Student: Which residue stands out on this target's surface?

Tutor: A tryptophan, whose broad ring lies beside a long stretch of helices carrying both hydrophobic and charged side chains. The target comes from an RND transporter of Desulfovibrio sp. An276. Nothing here is assayed: every structure and every effect on binding is a model's prediction.

Student: The target's sequence is: MSLFSGGRHMAAKEEADAQYREALADYKRTVSDAFRAMREALDNNRRSREVYASKRRQVEDLARSNDILEKQYQVGVTSVMDLLDVRRQLQAAQQEEAQARFEVYSAVISICRELGGGWENGEEAGKEGSGASGKAD

The starting design, a helical minibinder of 83 residues, is: MEELIRKLLRVAAKAKEKYNEVYDMAQEVASLLDSGKLTDDEELDERMDEIVDVFDEFEEYMEEAMEILDELDEALEEKEEEA

Predicted structure:
């Protein structure tokens, strides 16, 4: 340890320590932001699955109503207007169910995107899968 | 200080393992949805619940890693004040 460079070593050490603390704070903030973003993506997926389940039940209920009204129309106890109204409602509900299912898929893709931007090996694993995967034996 | 660094590397390796597991499971669900092979709501819910569970483990390891980083920062502060 050189006596002549002792003062410069102390100043360089303090600068290096300050840079380390800044990098650590930046890293913690980045991790915290990533956790928040991933939690939001997971919550969105849960909510989208709940909506899809609700829309599917609505389709099931309207399909049963349509079956009942078709039978009542065939025996003359309900109007064609009531039957057509239920059919329009069923078709609208089926469109909402299909859109809700697409939202579930989109939510899963959002989770994958959040993961693809996180850990280096995760991102590179997707790009280098052919080299690392090997054949199953 | 060496023991803390060794612990940090071990915890980071575990976090990486859990991250890769979450990534693989999420990709599998996306693939099954895209191909139309995942139509059972109960199976979808189970797969997503497992993804959440493994992500919770990942978070625990990452929180432990950040605690170790705080311990390292405190050790550097003590060394700086000593000098």
């Amino acid at each position: 340890m050189s006596l002549f460079s002792g003062g410069r070593h102390m100043a360089a050490k303090e600068e290096a320590d300050a840079q380390y603390r800044e990098a650590l704070a930046d890293y913690k903030r980045t991790v915290s932001d990533a956790f928040r973003a991933m939690r939001e993506a997971l919550d969105n997926n849960r909510r989208s699955r709940e909506v899809y389940a609700s829309k599917r039940r609505q389709v099931e209920d309207l399909a049963r109503s349509n079956d009942i009204l078709e039978k009542q129309y065939q025996v003359g106890v309900t109007s064609v207007m009531d039957l057509l109204d239920v059919r329009r409602q069923l078709q609208a509900a089926q469109q909402e169910e299909a859109q809700a299912r697409f939202e579930v898929y989109s939510a899963v893709i959002s989770i994958c995107r959040e993961l693809g931007g996180g850990w280096e090996n995760g991102e590179e694993a997707g790009k280098e899968g052919s080299g690392a995967s090997g054949k199953a034996d | 200080m060496e023991e803390l660094i060794r612990k940090l590397l071990r915890v980071a390796a575990k976090a990486k393992e859990k991250y890769n597991e979450v990534y693989d499971m999420a990709q599998e669900v996306a693939s099954l949805l895209d191909s139309g092979k995942l139509t059972d709501d109960e199976e979808l819910d189970e797969r997503m619940d497992e993804i959440v569970d493994v992500f919770d483990e990942f978070e625990e390891y990452m929180e432990e890693a950040m605690e170790i980083l705080d311990e390292l920062d405190e050790a550097l502060e003590e060394k700086e004040e000593e000098a």

Each step alters the binder, starting from the best design so far. What does E59A do to affinity?

Tutor: It lowers the predicted affinity. Binder E59 lies against target F35 and forms a salt bridge with target R39. Alanine has neither the reach nor the charge, which probably explains why the variant finds no reliable binding position.

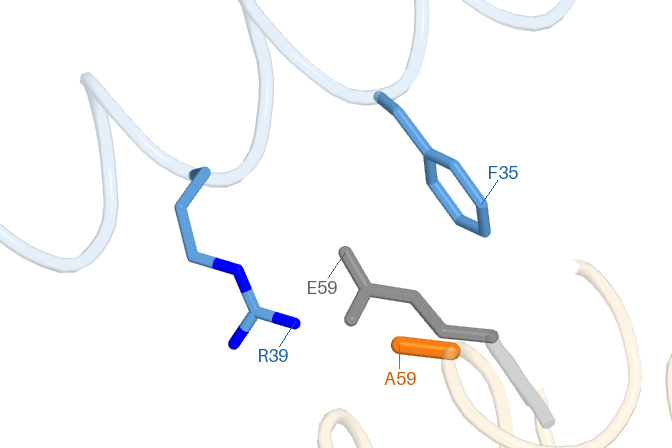
Binder swap E59A near target F35 and R39, with the old side chain gray, the new one orange and target residues blue. Each close-up shows one of several predicted models, with close polar atoms joined by dashes; some don't hold up in repeat predictions, and the text doesn't count them.

Student: Is a variant with A12V, Y23L and D34M predicted to bind more strongly?

Tutor: No, it appears comparable. Valine firms up a faint contact with target W119, and leucine keeps the tyrosine's contact with target L115. Methionine only brushes target Y105 and I109, whereas aspartate rested on Y105. Small gains and losses may cancel, and we keep the starting design.

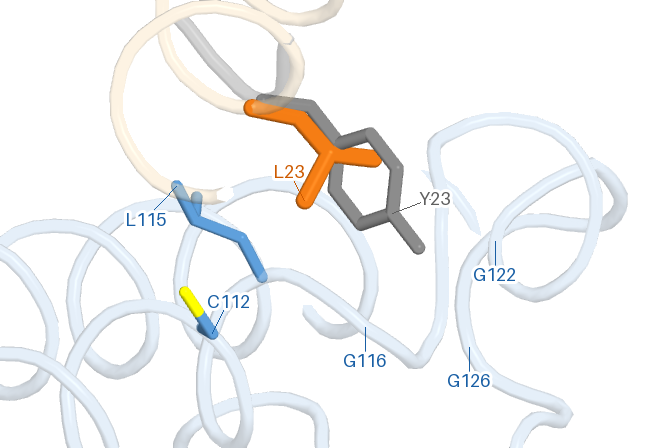
Binder swap Y23L near target C112, L115 and G116.

Student: True or false: L33K, E59R and M62E together would favor binding.

Tutor: False; they are predicted to disfavor it, and the modelled complex becomes uncertain. Binder L33 covers target Y105 and V108, and binder M62 meets target V31, F35 and W119. Charges may suit these hydrophobic patches poorly, and the new arginine could repel target R39. The blame can't be divided.

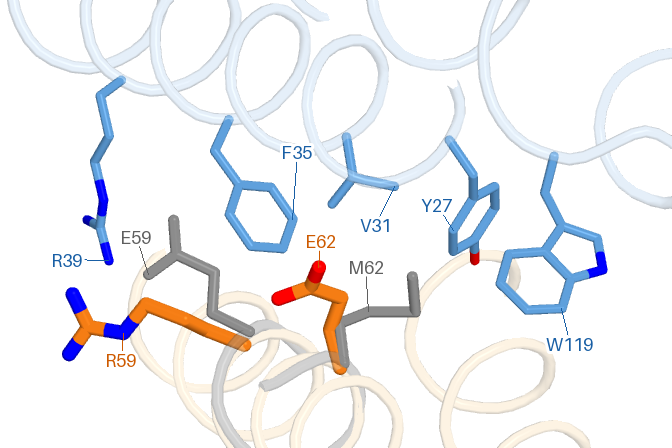
Binder swaps M62E and E59R near target V31, F35, R39 and W119.

Student: Does M48L show enhanced affinity?

Tutor: No, the computed affinity is diminished. The methionine, on the binder's second helix, lies along target N45 and R49. With leucine, no convincing arrangement emerges. Perhaps this spot needs a flexible, unbranched chain.

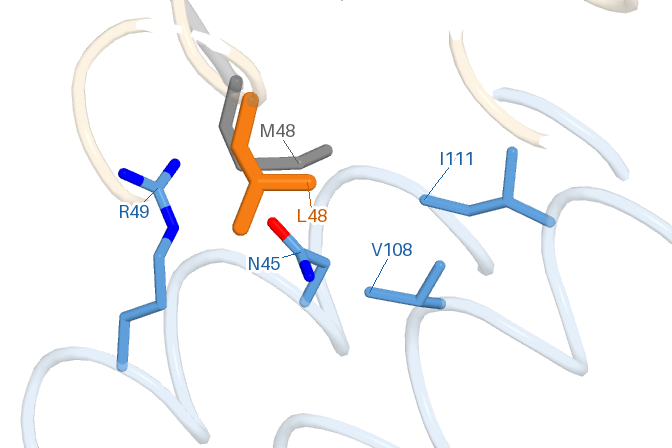
Binder swap M48L near target N45 and R49.

Student: What does Y19F do to affinity?

Tutor: Nothing meaningful in the prediction, so it isn't kept. The tyrosine, on the binder's first helix, sits against target L115 and W119 and hydrogen-bonds to the L115 backbone. Phenylalanine loses that bond but keeps the packing and adds target G118. The ring seems to matter more than its hydroxyl.

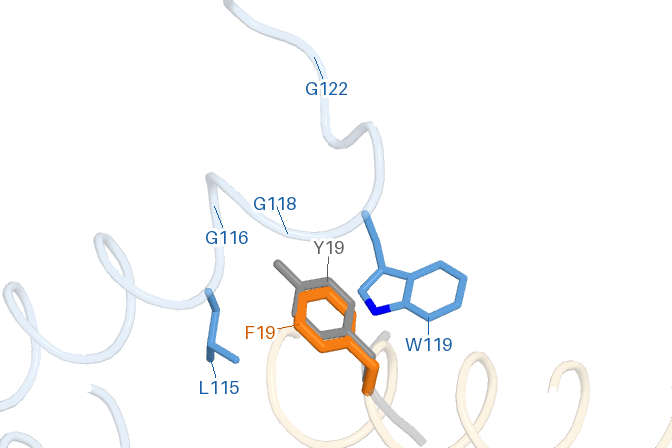
Binder swap Y19F near target L115, G118 and W119.

Student: Are Y19T, E59Q and L69N together predicted to strengthen binding?

Tutor: No, binding appears weaker, with no dependable placement on the target. Threonine removes that ring, glutamine removes the charge facing target R39, and asparagine replaces a leucine touching target L24. Any of these could contribute.

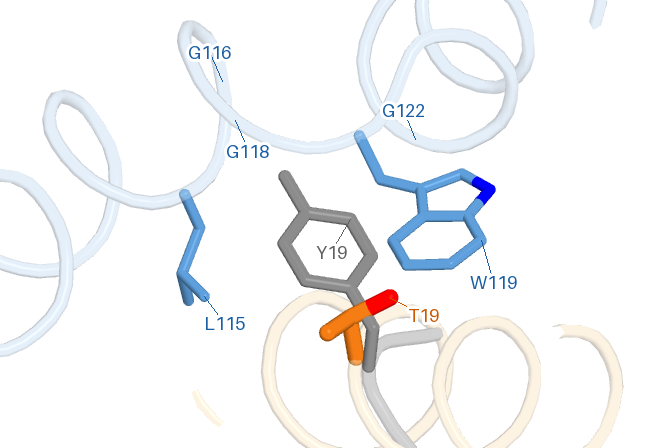
Binder swap Y19T near target L115 and W119.

Student: True or false: E59D, D70N and E80L would favor binding.

Tutor: False; the model expects weaker binding and cannot place the binder securely. Aspartate keeps its charge but may fall short of target R39, and D70N gives up a salt bridge with target K28. E80L removes an acid near target E14 and D17, but any relief from repulsion is evidently not enough.

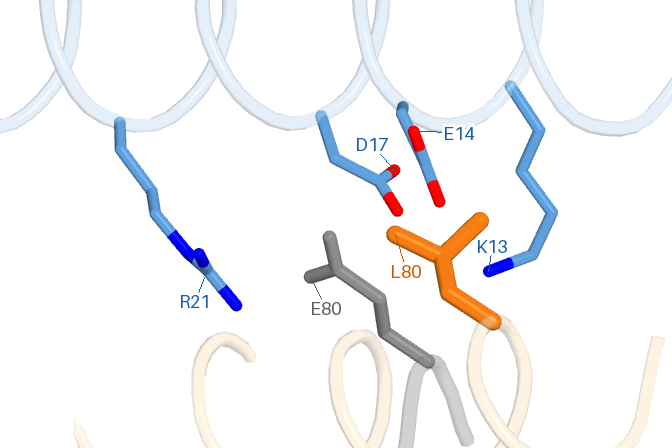
Binder swap E80L near target E14, D17 and R21.

Student: Does V22A enhance affinity?

Tutor: No, it diminishes the predicted affinity. Binder V22 nestles against target L115, and with alanine the binding position is in doubt. The smaller side chain probably leaves a gap in that hydrophobic contact.

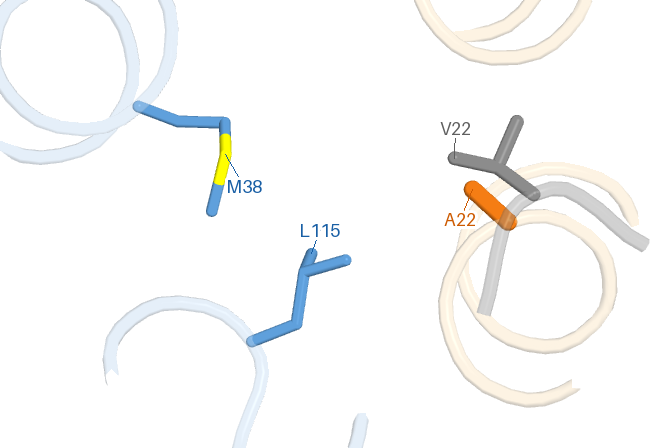
Binder swap V22A near target M38 and L115.

Student: What does Y23V do?

Tutor: It lowers the modelled affinity, again leaving the complex poorly defined. Binder Y23 also leans on target L115. Leucine was tolerated here, alongside other swaps, so valine may be too short, or its branching near the backbone may suit the helix less well.

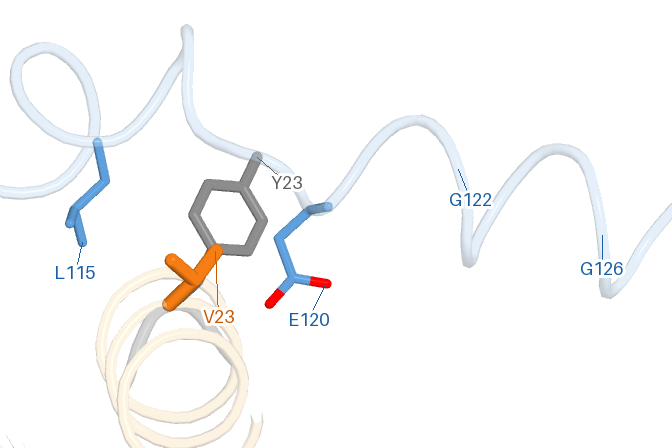
Binder swap Y23V near target L115 and E120.

Student: Is the variant with I5Q, A12N and L33I predicted to bind more strongly?

Tutor: Yes, far more strongly, and it becomes the best design so far. The contacts hardly explain why. Binder position 5 has no steady partner before or after, and position 12 still only grazes target W119. Isoleucine keeps target Y105 but loses V108. Elsewhere, binder D41 gains a hydrogen bond to target Y52, while binder E77 lets go of target R21. No single swap can take the credit.

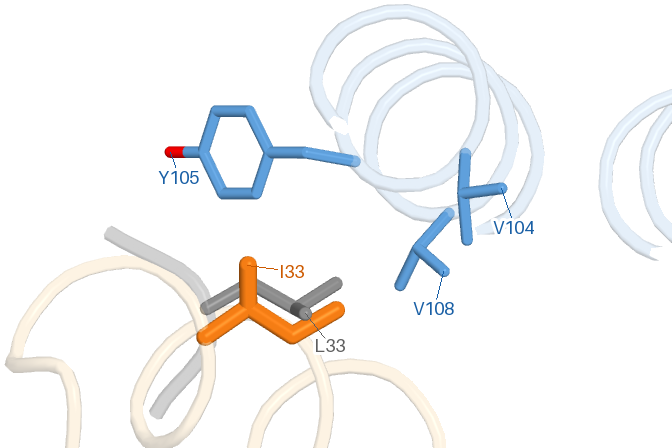
Binder swap L33I near target V104, Y105 and V108.

Student: True or false: adding V29I and D56R would favor binding.

Tutor: False; the pair is predicted to disfavor it. Isoleucine meets target V108 just as valine does. But binder D56 pairs with target R39, and its replacement has no lasting partner. The charge reversal is the likelier culprit, though it isn't isolated.

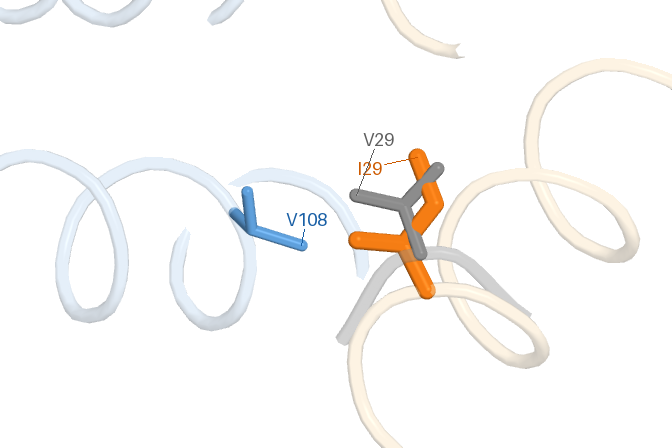
Binder swap V29I near target V108.

Student: Does F58V show enhanced affinity?

Tutor: Yes, predicted affinity is enhanced, and we carry the swap forward. The phenylalanine rests on target W119, whereas valine just skims target F35. Less contact doesn't explain a gain, though removing a bulky ring might let neighboring side chains settle better.

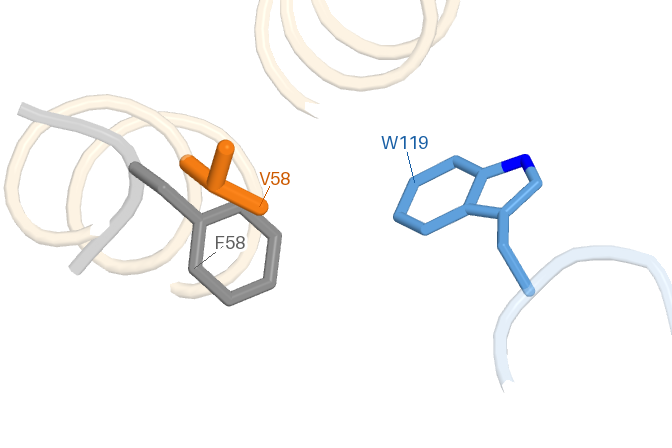
Binder swap F58V near target W119.

Student: What do Y23K and D41E do to affinity?

Tutor: It holds steady in the model, so neither is kept. Lysine only brushes target L115 and E120, where tyrosine covered L115 and G116. Glutamate retains the salt bridge with target R56 but loses target Y52 and R101. New contacts elsewhere, such as binder L69 with target M10, may compensate.

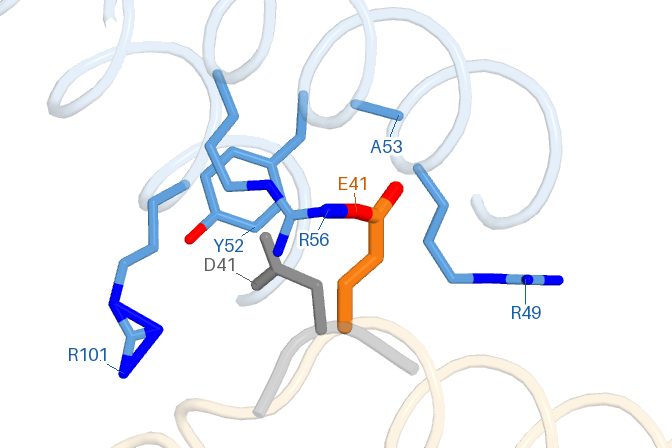
Binder swap D41E near target Y52, A53, R56 and R101.

Student: Are N20D and M62Q together predicted to strengthen binding?

Tutor: Yes, binding appears stronger, and both join the best design so far. Binder position 20 goes from no steady contact to a light touch on target W119. Glutamine keeps methionine's contact with target F35 but loses V31. Binder Y19 also gains target M38, and binder K79 gains target D17. A subtle repositioning may be responsible, but the swaps can't be separated.

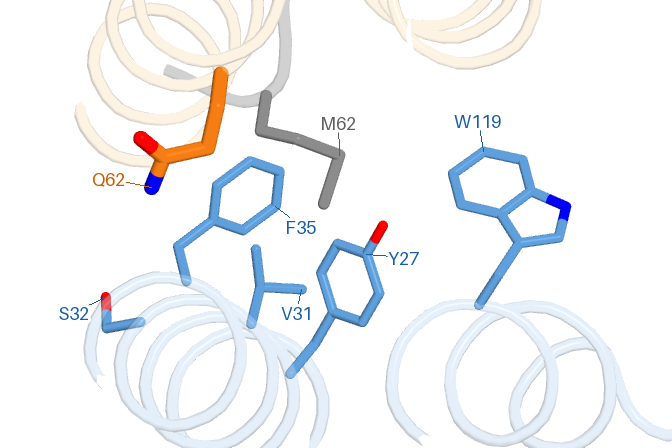
Binder swap M62Q near target V31, F35 and W119.

Student: True or false: L44V with E80V would favor binding.

Tutor: False; computed binding weakens. Shortening binder L44 removes its faint contacts with target V104, Y105 and V108. Binder E80 by now lies against target D17 and forms a salt bridge with target R21, whereas valine reaches only target A18. Either loss could matter.

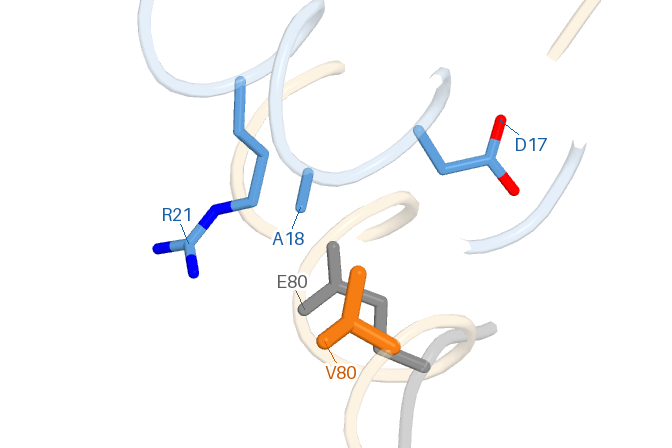
Binder swap E80V near target D17, A18 and R21.

Student: Do M66Y and L72K enhance affinity?

Tutor: No, predicted affinity is greatly diminished. Binder M66 spans target K28, V31 and S32, while tyrosine keeps only K28. Lysine loses the leucine's light contact with target Y20 and L24, and binder Q5 loses a hydrogen bond to that same Y20. A rigid ring and a new charge may both fit poorly here.

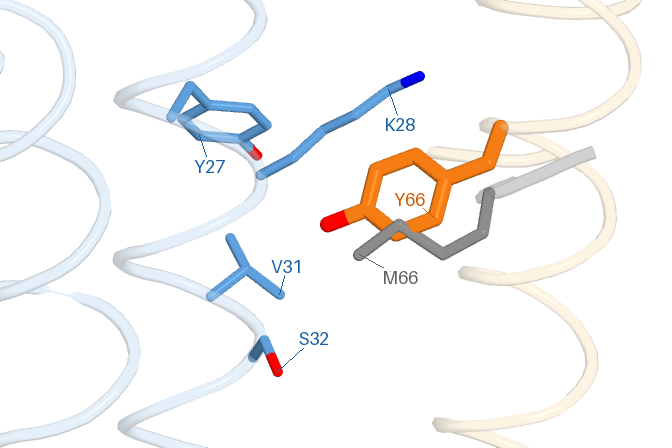
Binder swap M66Y near target K28, V31 and S32.

Student: Which design comes out best overall?

Tutor: The one carrying I5Q, A12N, N20D, L33I, F58V and M62Q. It is predicted to bind far better than the start, with a confidently modelled interface.

Its sequence is: MEELQRKLLRVNAKAKEKYDEVYDMAQEVASLIDSGKLTDDEELDERMDEIVDVFDEVEEYQEEAMEILDELDEALEEKEEEA

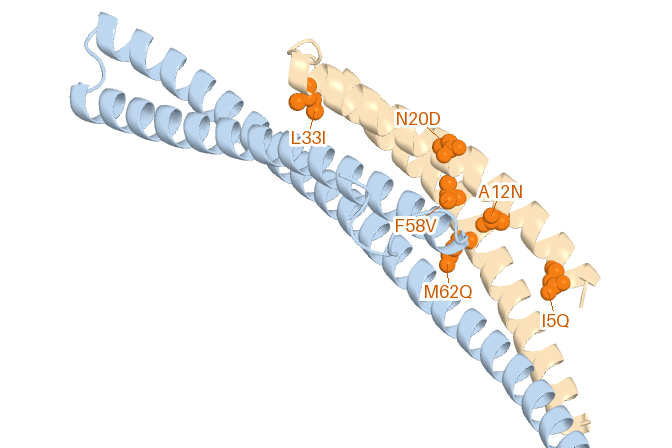
The whole final complex, with the target pale blue, the binder pale orange and side chains that differ from the start as orange spheres.

Student: So what does this target want from a binder?

Tutor: The predictions favor hydrophobic cover for target L115 and W119: an aromatic ring at binder position 19, valine rather than alanine at 22, and a longer side chain than valine at 23. Binder V29 and I33 cover the patch at target Y105 and V108, and F55 lies across target F35, M38, R39 and L42, though that phenylalanine is never varied. Methionine is favored at binder position 48 and, less certainly, at 66.

The target's basic residues call for acids. The clearest case is binder E59 facing target R39. Binder D56 shares that partner, while D41 pairs with target R56, D45 and D49 with target R49, D70 with target K28, and D73, E77 and E80 with target R21.

The predictions argue against removing or reversing the charges facing R39, trimming the side chains around L115 down to alanine or valine, and combining tyrosine at binder position 66 with lysine at 72. Bulk isn't always favored, though: at binder position 58, they prefer valine to phenylalanine.